The target was a winged helix-turn-helix domain-containing protein from Pirellulaceae.

Target sequence: MSISTDLHEDTLQKIGETSGQIWAYLSAEGPVTITKLAKEVGEKKDLVLQAVGWLARENKLFFFEKGRNKLIGLIDEHGPSES

Starting nanobody, numbered sequentially along the chain: QVQLVETGGGLVQPGGSLRLSCTASGFTSKTLYMRWVRQAPGKGLEWLSGIIIKRNKITYADSVKGRFTISRDNAKNTLYLQMNSLQPDDTAVYFCAALVLLPRRGGPPPGFSDYWGQGTQVTVSS

In silico complex, binder last:
Amino acid sequence: MSISTDLHEDTLQKIGETSGQIWAYLSAEGPVTITKLAKEVGEKKDLVLQAVGWLARENKLFFFEKGRNKLIGLIDEHGPSES
Amino acid sequence: QVQLVETGGGLVQPGGSLRLSCTASGFTSKTLYMRWVRQAPGKGLEWLSGIIIKRNKITYADSVKGRFTISRDNAKNTLYLQMNSLQPDDTAVYFCAALVLLPRRGGPPPGFSDYWGQGTQVTVSS
Repeated sequence: MSISTDLHEDTLQKIGETSGQIWAYLSAEGPVTITKLAKEVGEKKDLVLQAVGWLARENKLFFFEKGRNKLIGLIDEHGPSES
Repeated sequence: QVQLVETGGGLVQPGGSLRLSCTASGFTSKTLYMRWVRQAPGKGLEWLSGIIIKRNKITYADSVKGRFTISRDNAKNTLYLQMNSLQPDDTAVYFCAALVLLPRRGGPPPGFSDYWGQGTQVTVSS
């Protein structure tokens, strides 16, 4: 039995798309909790967590606490040729 | 190959208005996020406003809220920035940027890339 390449590629594409939507939201709104992030991106929390893991592996995110809240933010906004 | 081209910059008197346009070409169908960012002389990048396409969510930096309006024409794949009540400290190069979902079989991880235009100069002076 062969594994469908469409399922595999669709799964990776959906994680990537969600990662981009997370980046977009954090760029525009600043740091938020995972629960709010999932709500605002409009995806299931499981998929959001997969995408957060992807972005964290790419060193795009930072995690911190403010009061009782655990927050996720972007490390930096990048310019046309800037780090 | 995605390209972004900003137009509409120029010289304007204080209190005046300008409308910037950013036309994307050569792209696939799925832009995720578009925004305007400016860089004043000798300063860093300042995010101004953005649209999260899927949710049609628009946000503004406090510095421009009420004076600037972002909008997008999906049919023309063009992003606009209407700038009113311009002041000398709005003088900057204005960039359009787009976060674009990469094709299903192509592109590096993650599944998106961030594209920037070359910028358009806006000068506000008497």

All effects on binding described here were estimated from computed structures, and none was tested experimentally.

## Round 1: Y33→M

With Y33→M in CDR1, the nanobody was predicted to bind far better. Tyrosine had lain against the target's helical residues A24, S27 and A28, whereas methionine touched only A24. Elsewhere, binder T59 gained a hydrogen bond to target E29, binder R55 reached target G42, and binder L99 shifted from target G20 to A24. The slimmer, flexible side chain may have let the surrounding surface settle against the helix. This variant became the template.

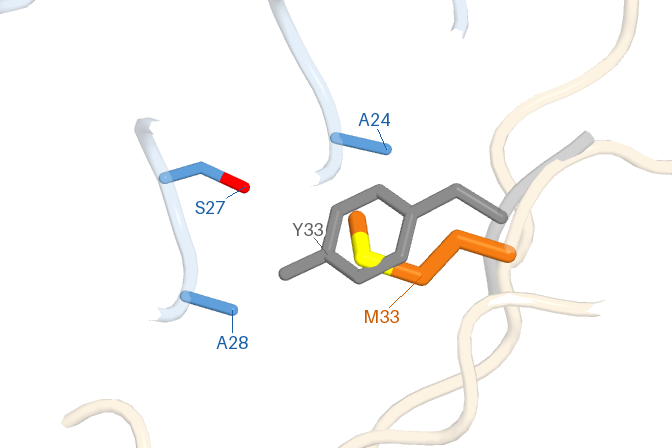
Y33→M beside target A24, S27 and A28, with the old side chain gray, the new one orange and target residues blue. The close-ups each come from a single predicted structure, whose polar contacts are dashed; the description keeps to bonds found in a majority of the models.

## Round 2: R104→V and P109→I

Together, the CDR3 mutations R104→V and P109→I were expected to reduce affinity. Valine touched target L12 and Q13 but could not replace arginine's salt bridge to E9. Isoleucine kept proline's contact with target W54 while losing L12 and I15. Either loss could have mattered, and neither mutation was kept.

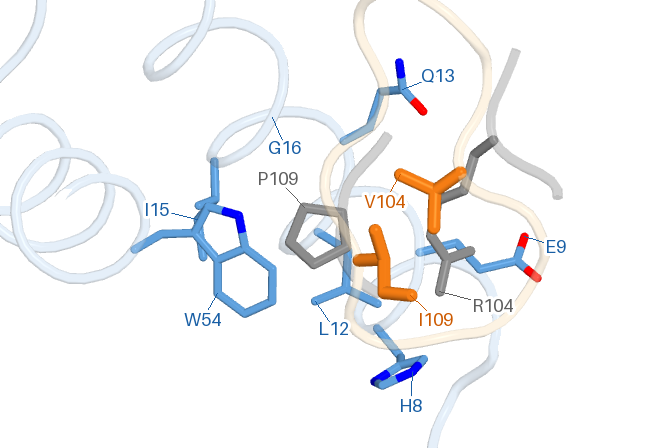
R104→V and P109→I with target E9, L12, Q13, I15 and W54.

## Round 3: R55→W

Predicted affinity was much lower with R55→W in CDR2. Arginine had touched target G42 and donated a hydrogen bond to the backbone of E40, near the end of a helix. Tryptophan lay against target Q21 and V41 instead, apparently a poor exchange for that polar interaction. The template retained R55.

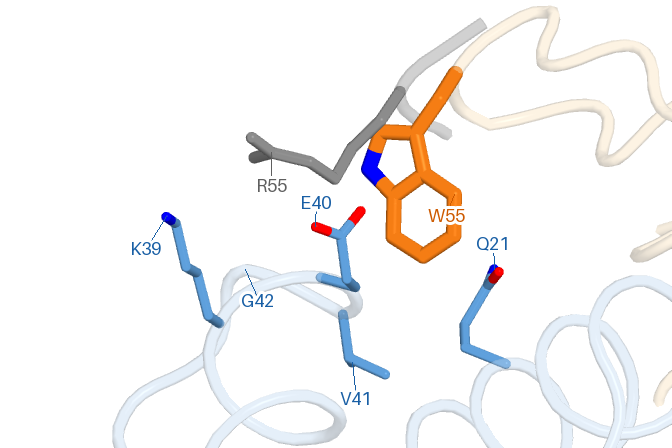
R55→W with target Q21, E40, V41 and G42.

## Round 4: P110→D

The CDR3 variant P110→D was predicted to bind far worse and was set aside. Proline had rested on target Q13 and G16, but the variant could not be placed reliably. Aspartate may have loosened the loop while bringing negative charge toward a helix already bearing target E9 and E17.

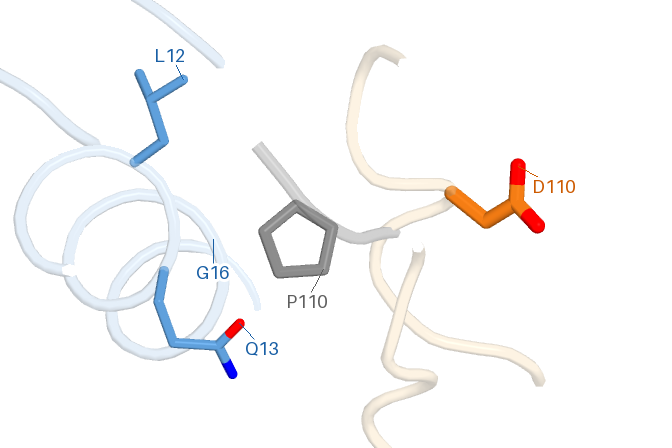
P110→D overlaid on the template's pose, near target L12, Q13 and G16.

## Round 5: L101→Y and F112→A

Combining L101→Y and F112→A in CDR3 was expected to reduce affinity sharply. In the template, L101 touched target E17, and F112 covered target S19, G20, W23 and L55. The variant's binding orientation was uncertain. Removing the ring plausibly emptied that patch, although the bulkier tyrosine could also have interfered. Both mutations were dropped.

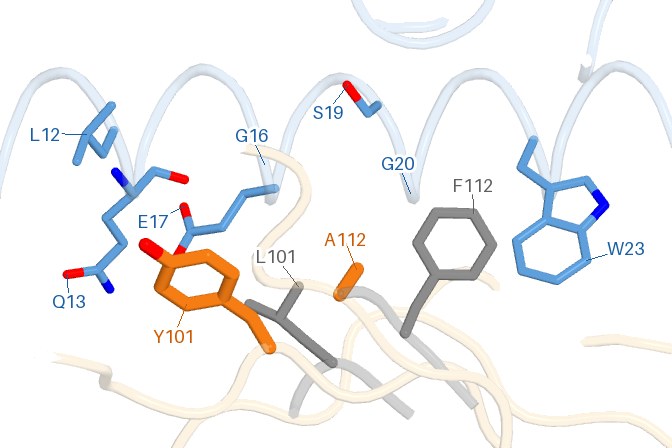
L101→Y and F112→A with target E17, S19, G20 and W23.

## Round 6: G107→L and F112→M

Predicted affinity was far lower for G107→L with F112→M, so the template stood. Binder G107 had only grazed target L12, and no dependable complex emerged for the variant. Methionine may have lacked the flat surface that phenylalanine offered target W23, or leucine may have restricted a CDR3 turn that needed glycine.

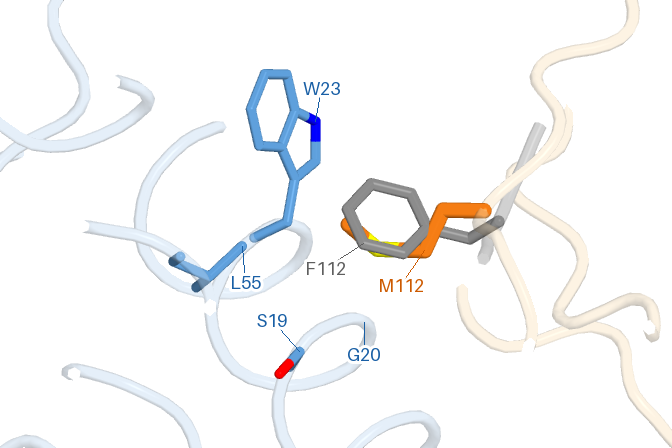
F112→M overlaid on the template's pose, near target S19, G20, W23 and L55.

## Round 7: K30→Y and R104→H

A variant carrying K30→Y in CDR1 and R104→H in CDR3 was predicted to bind much worse and was discarded. The original residues had formed salt bridges with target E17 and E9, respectively. The new contacts could not be assigned, but largely neutral rings would presumably complement this acidic helix less well.

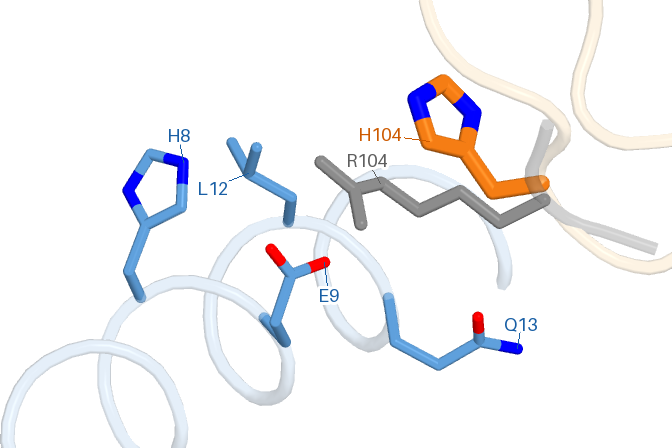
R104→H overlaid on the template's pose, near target E9, L12 and Q13.

## Round 8: K30→H and R104→K

The pairing of K30→H with R104→K was expected to reduce affinity greatly. Lysine preserved the salt bridge to target E9 but lost arginine's contact with L12, while histidine gave up the bridge to target E17. Positive charge at binder position 104 was thus insufficient in this combination, which was not retained.

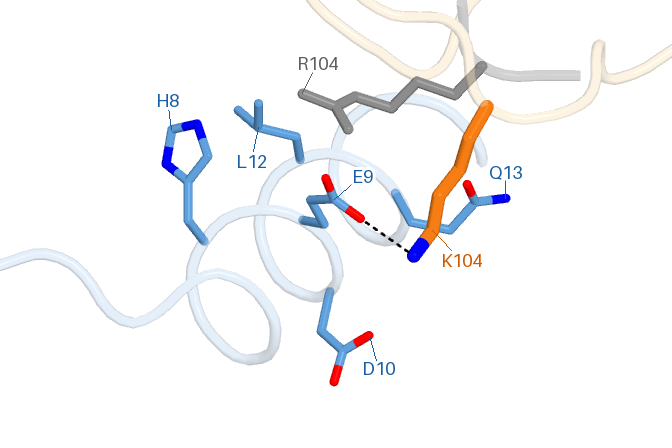
R104→K with target E9, L12 and Q13.

## Round 9: L32→S and R55→H

With L32→S in CDR1 and R55→H in CDR2, predicted affinity was far lower, and the template was unchanged. No reliable placement was obtained. Small, polar serine probably covered target G20 less well than leucine, and histidine may have been too short to reach the backbone of target E40.

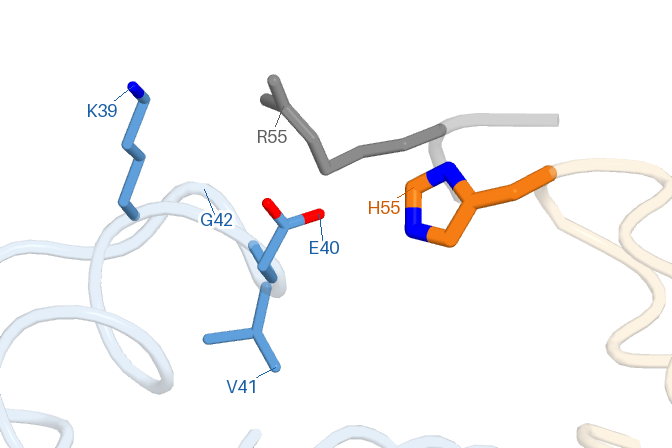
R55→H with target K39, E40, V41 and G42.

## Round 10: T59→M and R104→N

The nanobody was predicted to bind worse with T59→M in CDR2 and R104→N in CDR3. Methionine still touched target A28 and E29 but lacked threonine's hydroxyl for hydrogen bonding to E29. Asparagine only brushed target E9 and Q13, without a salt bridge. The cost could not be divided between these polar losses, and both mutations were left behind.

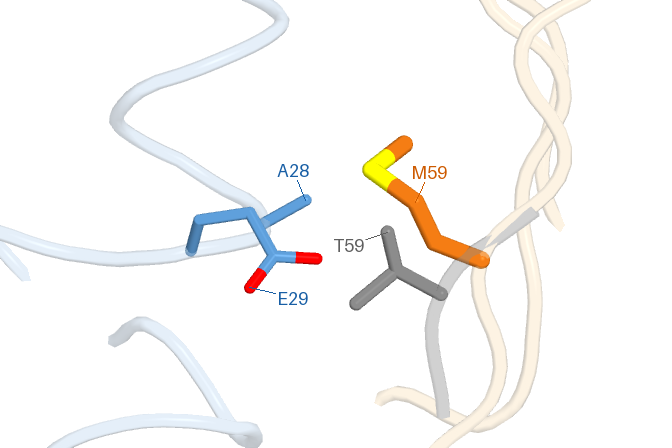
T59→M with target A28 and E29.

## Round 11: T31→V and S113→R

Introducing T31→V in CDR1 and S113→R in CDR3 was expected to enhance affinity. Neither position touched the target consistently before or after, so the contacts did not explain the gain. Altered loop preferences or longer-range attraction to acidic target residues were possibilities. Both mutations joined M33 in the template.

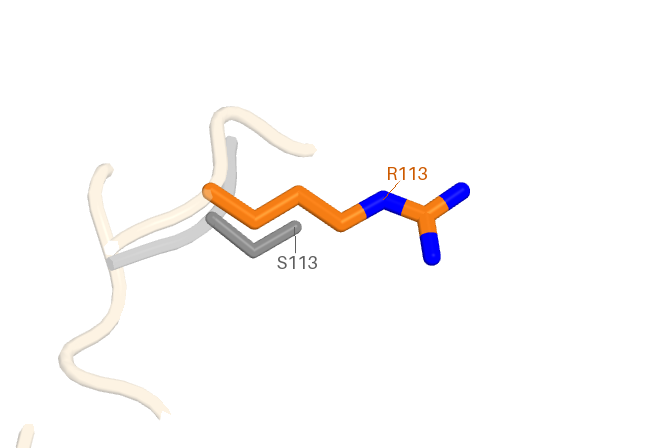
S113→R, with no target residue near enough to be drawn.

## Round 12: L32→F and F112→V

Predicted affinity was much lower after L32→F and F112→V. The new phenylalanine extended beyond target G20 to E17 and Q21. Valine stayed on target S19, G20 and W23 but no longer reached L55 or K60. Extra bulk in CDR1, shorter reach in CDR3 or both may have spoiled the fit, and the pair was dropped.

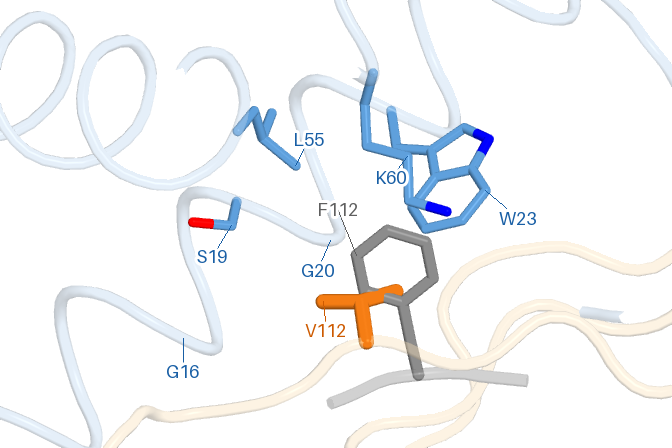
F112→V with target S19, G20, W23, L55 and K60.

## Round 13: I52→F

The CDR2 mutation I52→F left predicted affinity essentially unchanged. Phenylalanine lay against target A24 and Y25 as isoleucine had, with some contacts gained and others lost elsewhere. The site appeared to accept a larger hydrophobic group without rewarding it, and the template kept I52.

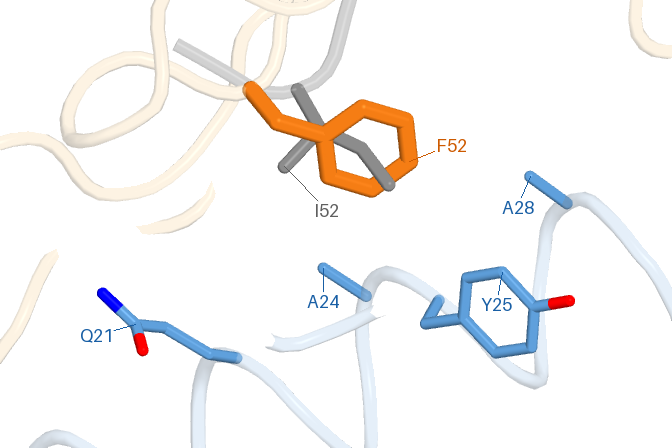
I52→F with target Q21, A24, Y25 and A28.

## Round 14: P109→K

Carrying P109→K in CDR3, the nanobody was predicted to bind worse. Lysine remained on target W54 and formed a salt bridge with E58, but lost L12 and I15, as isoleucine had in round 2. The new charge pair apparently could not make up for proline's nonpolar fit or backbone constraint, and P109 stayed.

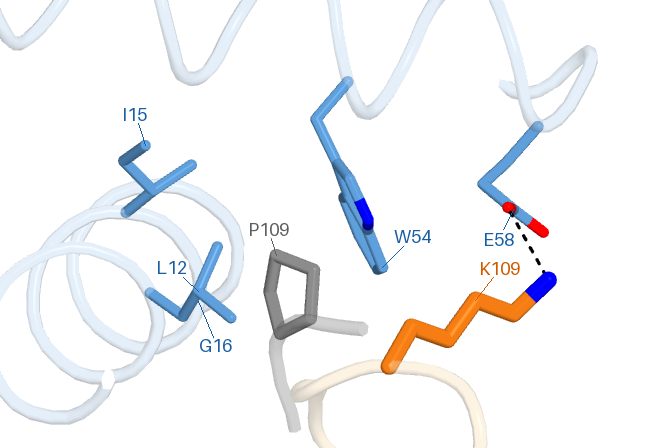
P109→K with target L12, I15, W54 and E58.

## Round 15: L32→F

On its own, L32→F was expected to reduce affinity severely and was not adopted. Leucine had sat over target G20, where the absence of a side chain allows close approach to the helix. The variant had no well-defined pose, but a rigid ring may have obstructed that approach. The loss in round 12 therefore could not be assigned simply to F112→V.

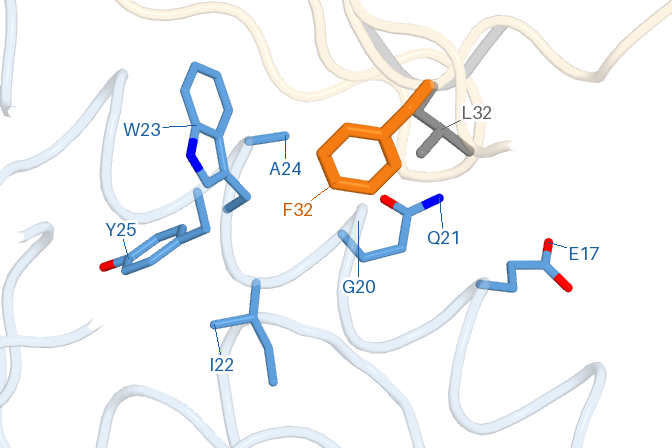
L32→F overlaid on the template's pose, near target E17, G20 and Q21.

## Round 16: R35→H and T59→V

The combination of R35→H in CDR1 and T59→V in CDR2 was predicted to bind far worse and was discarded. Binder R35 had only skimmed target W23, whereas T59 touched target A28 and hydrogen-bonded to E29. Valine resembles threonine in size but has no hydroxyl, suggesting a cause. With the variant's placement uncertain, an effect of histidine could not be excluded.

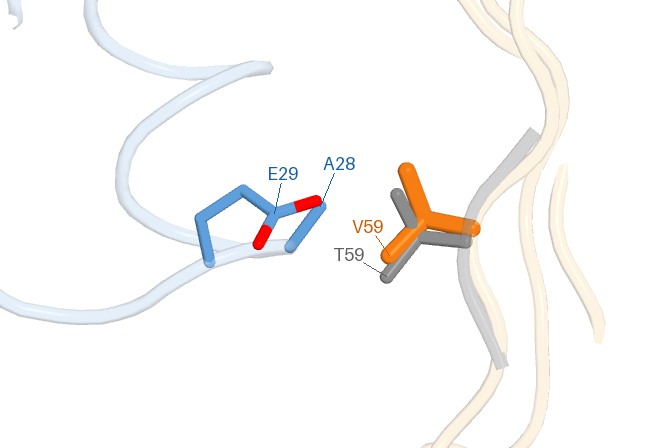
T59→V overlaid on the template's pose, near target A28 and E29.

## Round 17: P110→S and F112→Y

For P110→S with F112→Y, predicted affinity was far lower. Serine touched target W54 in place of Q13 and G16. Tyrosine hydrogen-bonded to target E58 and reached G16 and W54, but left G20, L55 and K60. CDR3 seemed to have shifted into a less favorable seat despite the new bond, and the template was retained.

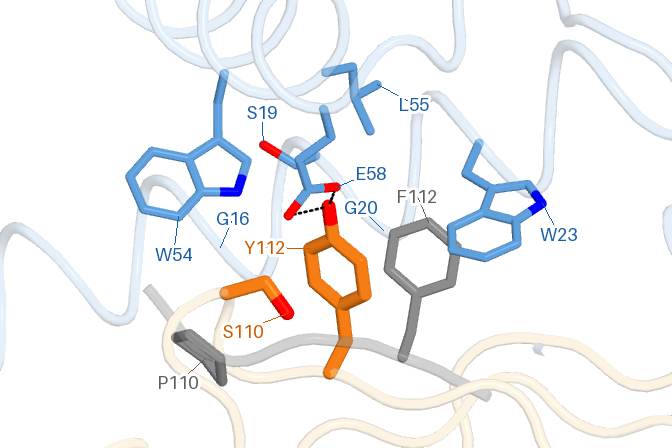
F112→Y and P110→S with target G16, G20, W23, W54, L55 and E58.

## Round 18: P108→L and G111→P

With P108→L and G111→P in CDR3, the nanobody was predicted to bind better. Leucine lay on target W54, as proline had, and binder position 111 remained without a consistent contact. The contacts thus offered no clear explanation, although leucine may have fitted the indole better, or the new proline may have stiffened the loop usefully. Both entered the template.

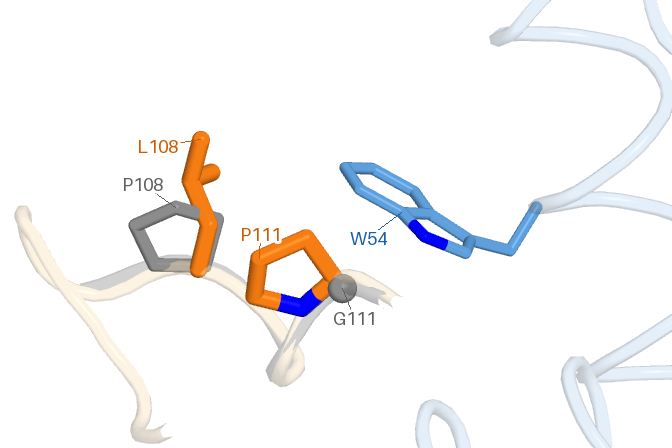
P108→L and G111→P with target W54.

## Round 19: R35→S

Predicted affinity was about the same with R35→S in CDR1. The marginal contact with target W23 disappeared, while binder T59 gained packing against target A28 and E29. Arginine thus seemed dispensable, which pointed toward T59→V as the liability in round 16 without proving it. The template kept R35.

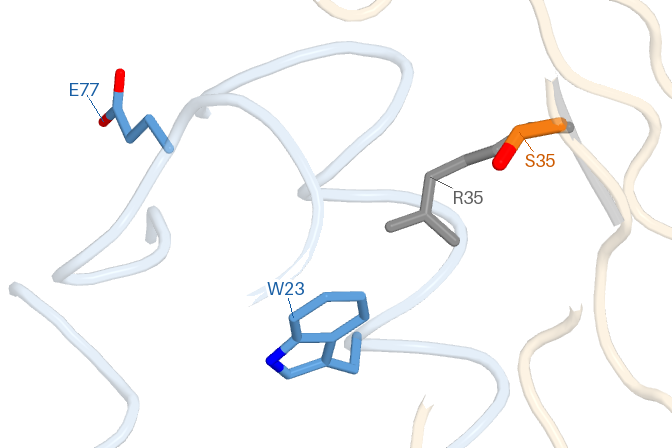
R35→S with target W23 and E77.

## The resulting design

The best design overall was the template from round 18, carrying T31→V, Y33→M, P108→L, G111→P and S113→R. It was predicted to bind far better than the starting nanobody, and its interface was modeled with confidence.

Final sequence: QVQLVETGGGLVQPGGSLRLSCTASGFTSKVLMMRWVRQAPGKGLEWLSGIIIKRNKITYADSVKGRFTISRDNAKNTLYLQMNSLQPDDTAVYFCAALVLLPRRGGLPPPFRDYWGQGTQVTVSS

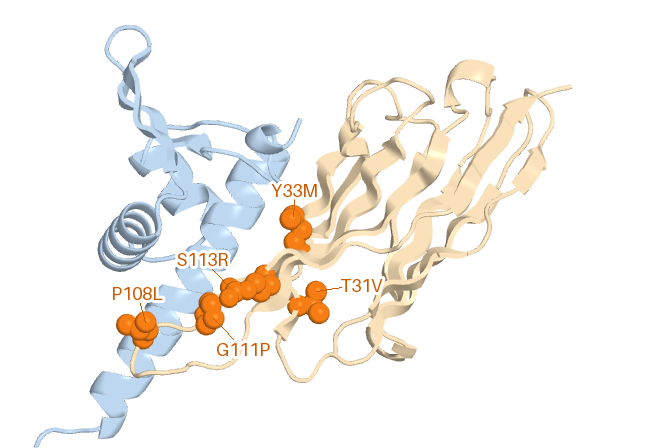
The final complex, with the target pale blue, the binder pale orange and side chains that differ from the start as orange spheres.

The predictions favored a closely fitted nonpolar surface over the target's helices. In CDR1, this meant leucine at position 32 over target G20, and methionine rather than tyrosine at 33 against target W23 and A24. Binder position 52 accepted isoleucine or phenylalanine against target A24 and Y25. In CDR3, L99 and L101 lay along the same helix, while L108, P109 and P110 covered target W54 and the stretch from L12 to G16. Binder F112 occupied the patch around target W23 and L55, and every replacement lowered predicted affinity, although each came with a second mutation.

Around this core, the predictions favored polar partners for the target's acidic residues: binder R104 for E9, a hydroxyl at binder position 59 for E29, and arginine at binder position 55 near E40. Binder K54, never varied, paired with target E43, and binder K30 had paired with target E17 in an earlier template. The evidence for positions 30, 59 and 104 came only from double mutations, as did the support for V31 with R113 and for L108 with P111.

The changes to avoid, according to the predictions, were aromatic bulk at binder positions 32 and 55, charged replacements for P109 or P110, and new polar bonds to target E58 made at the expense of the existing CDR3 packing.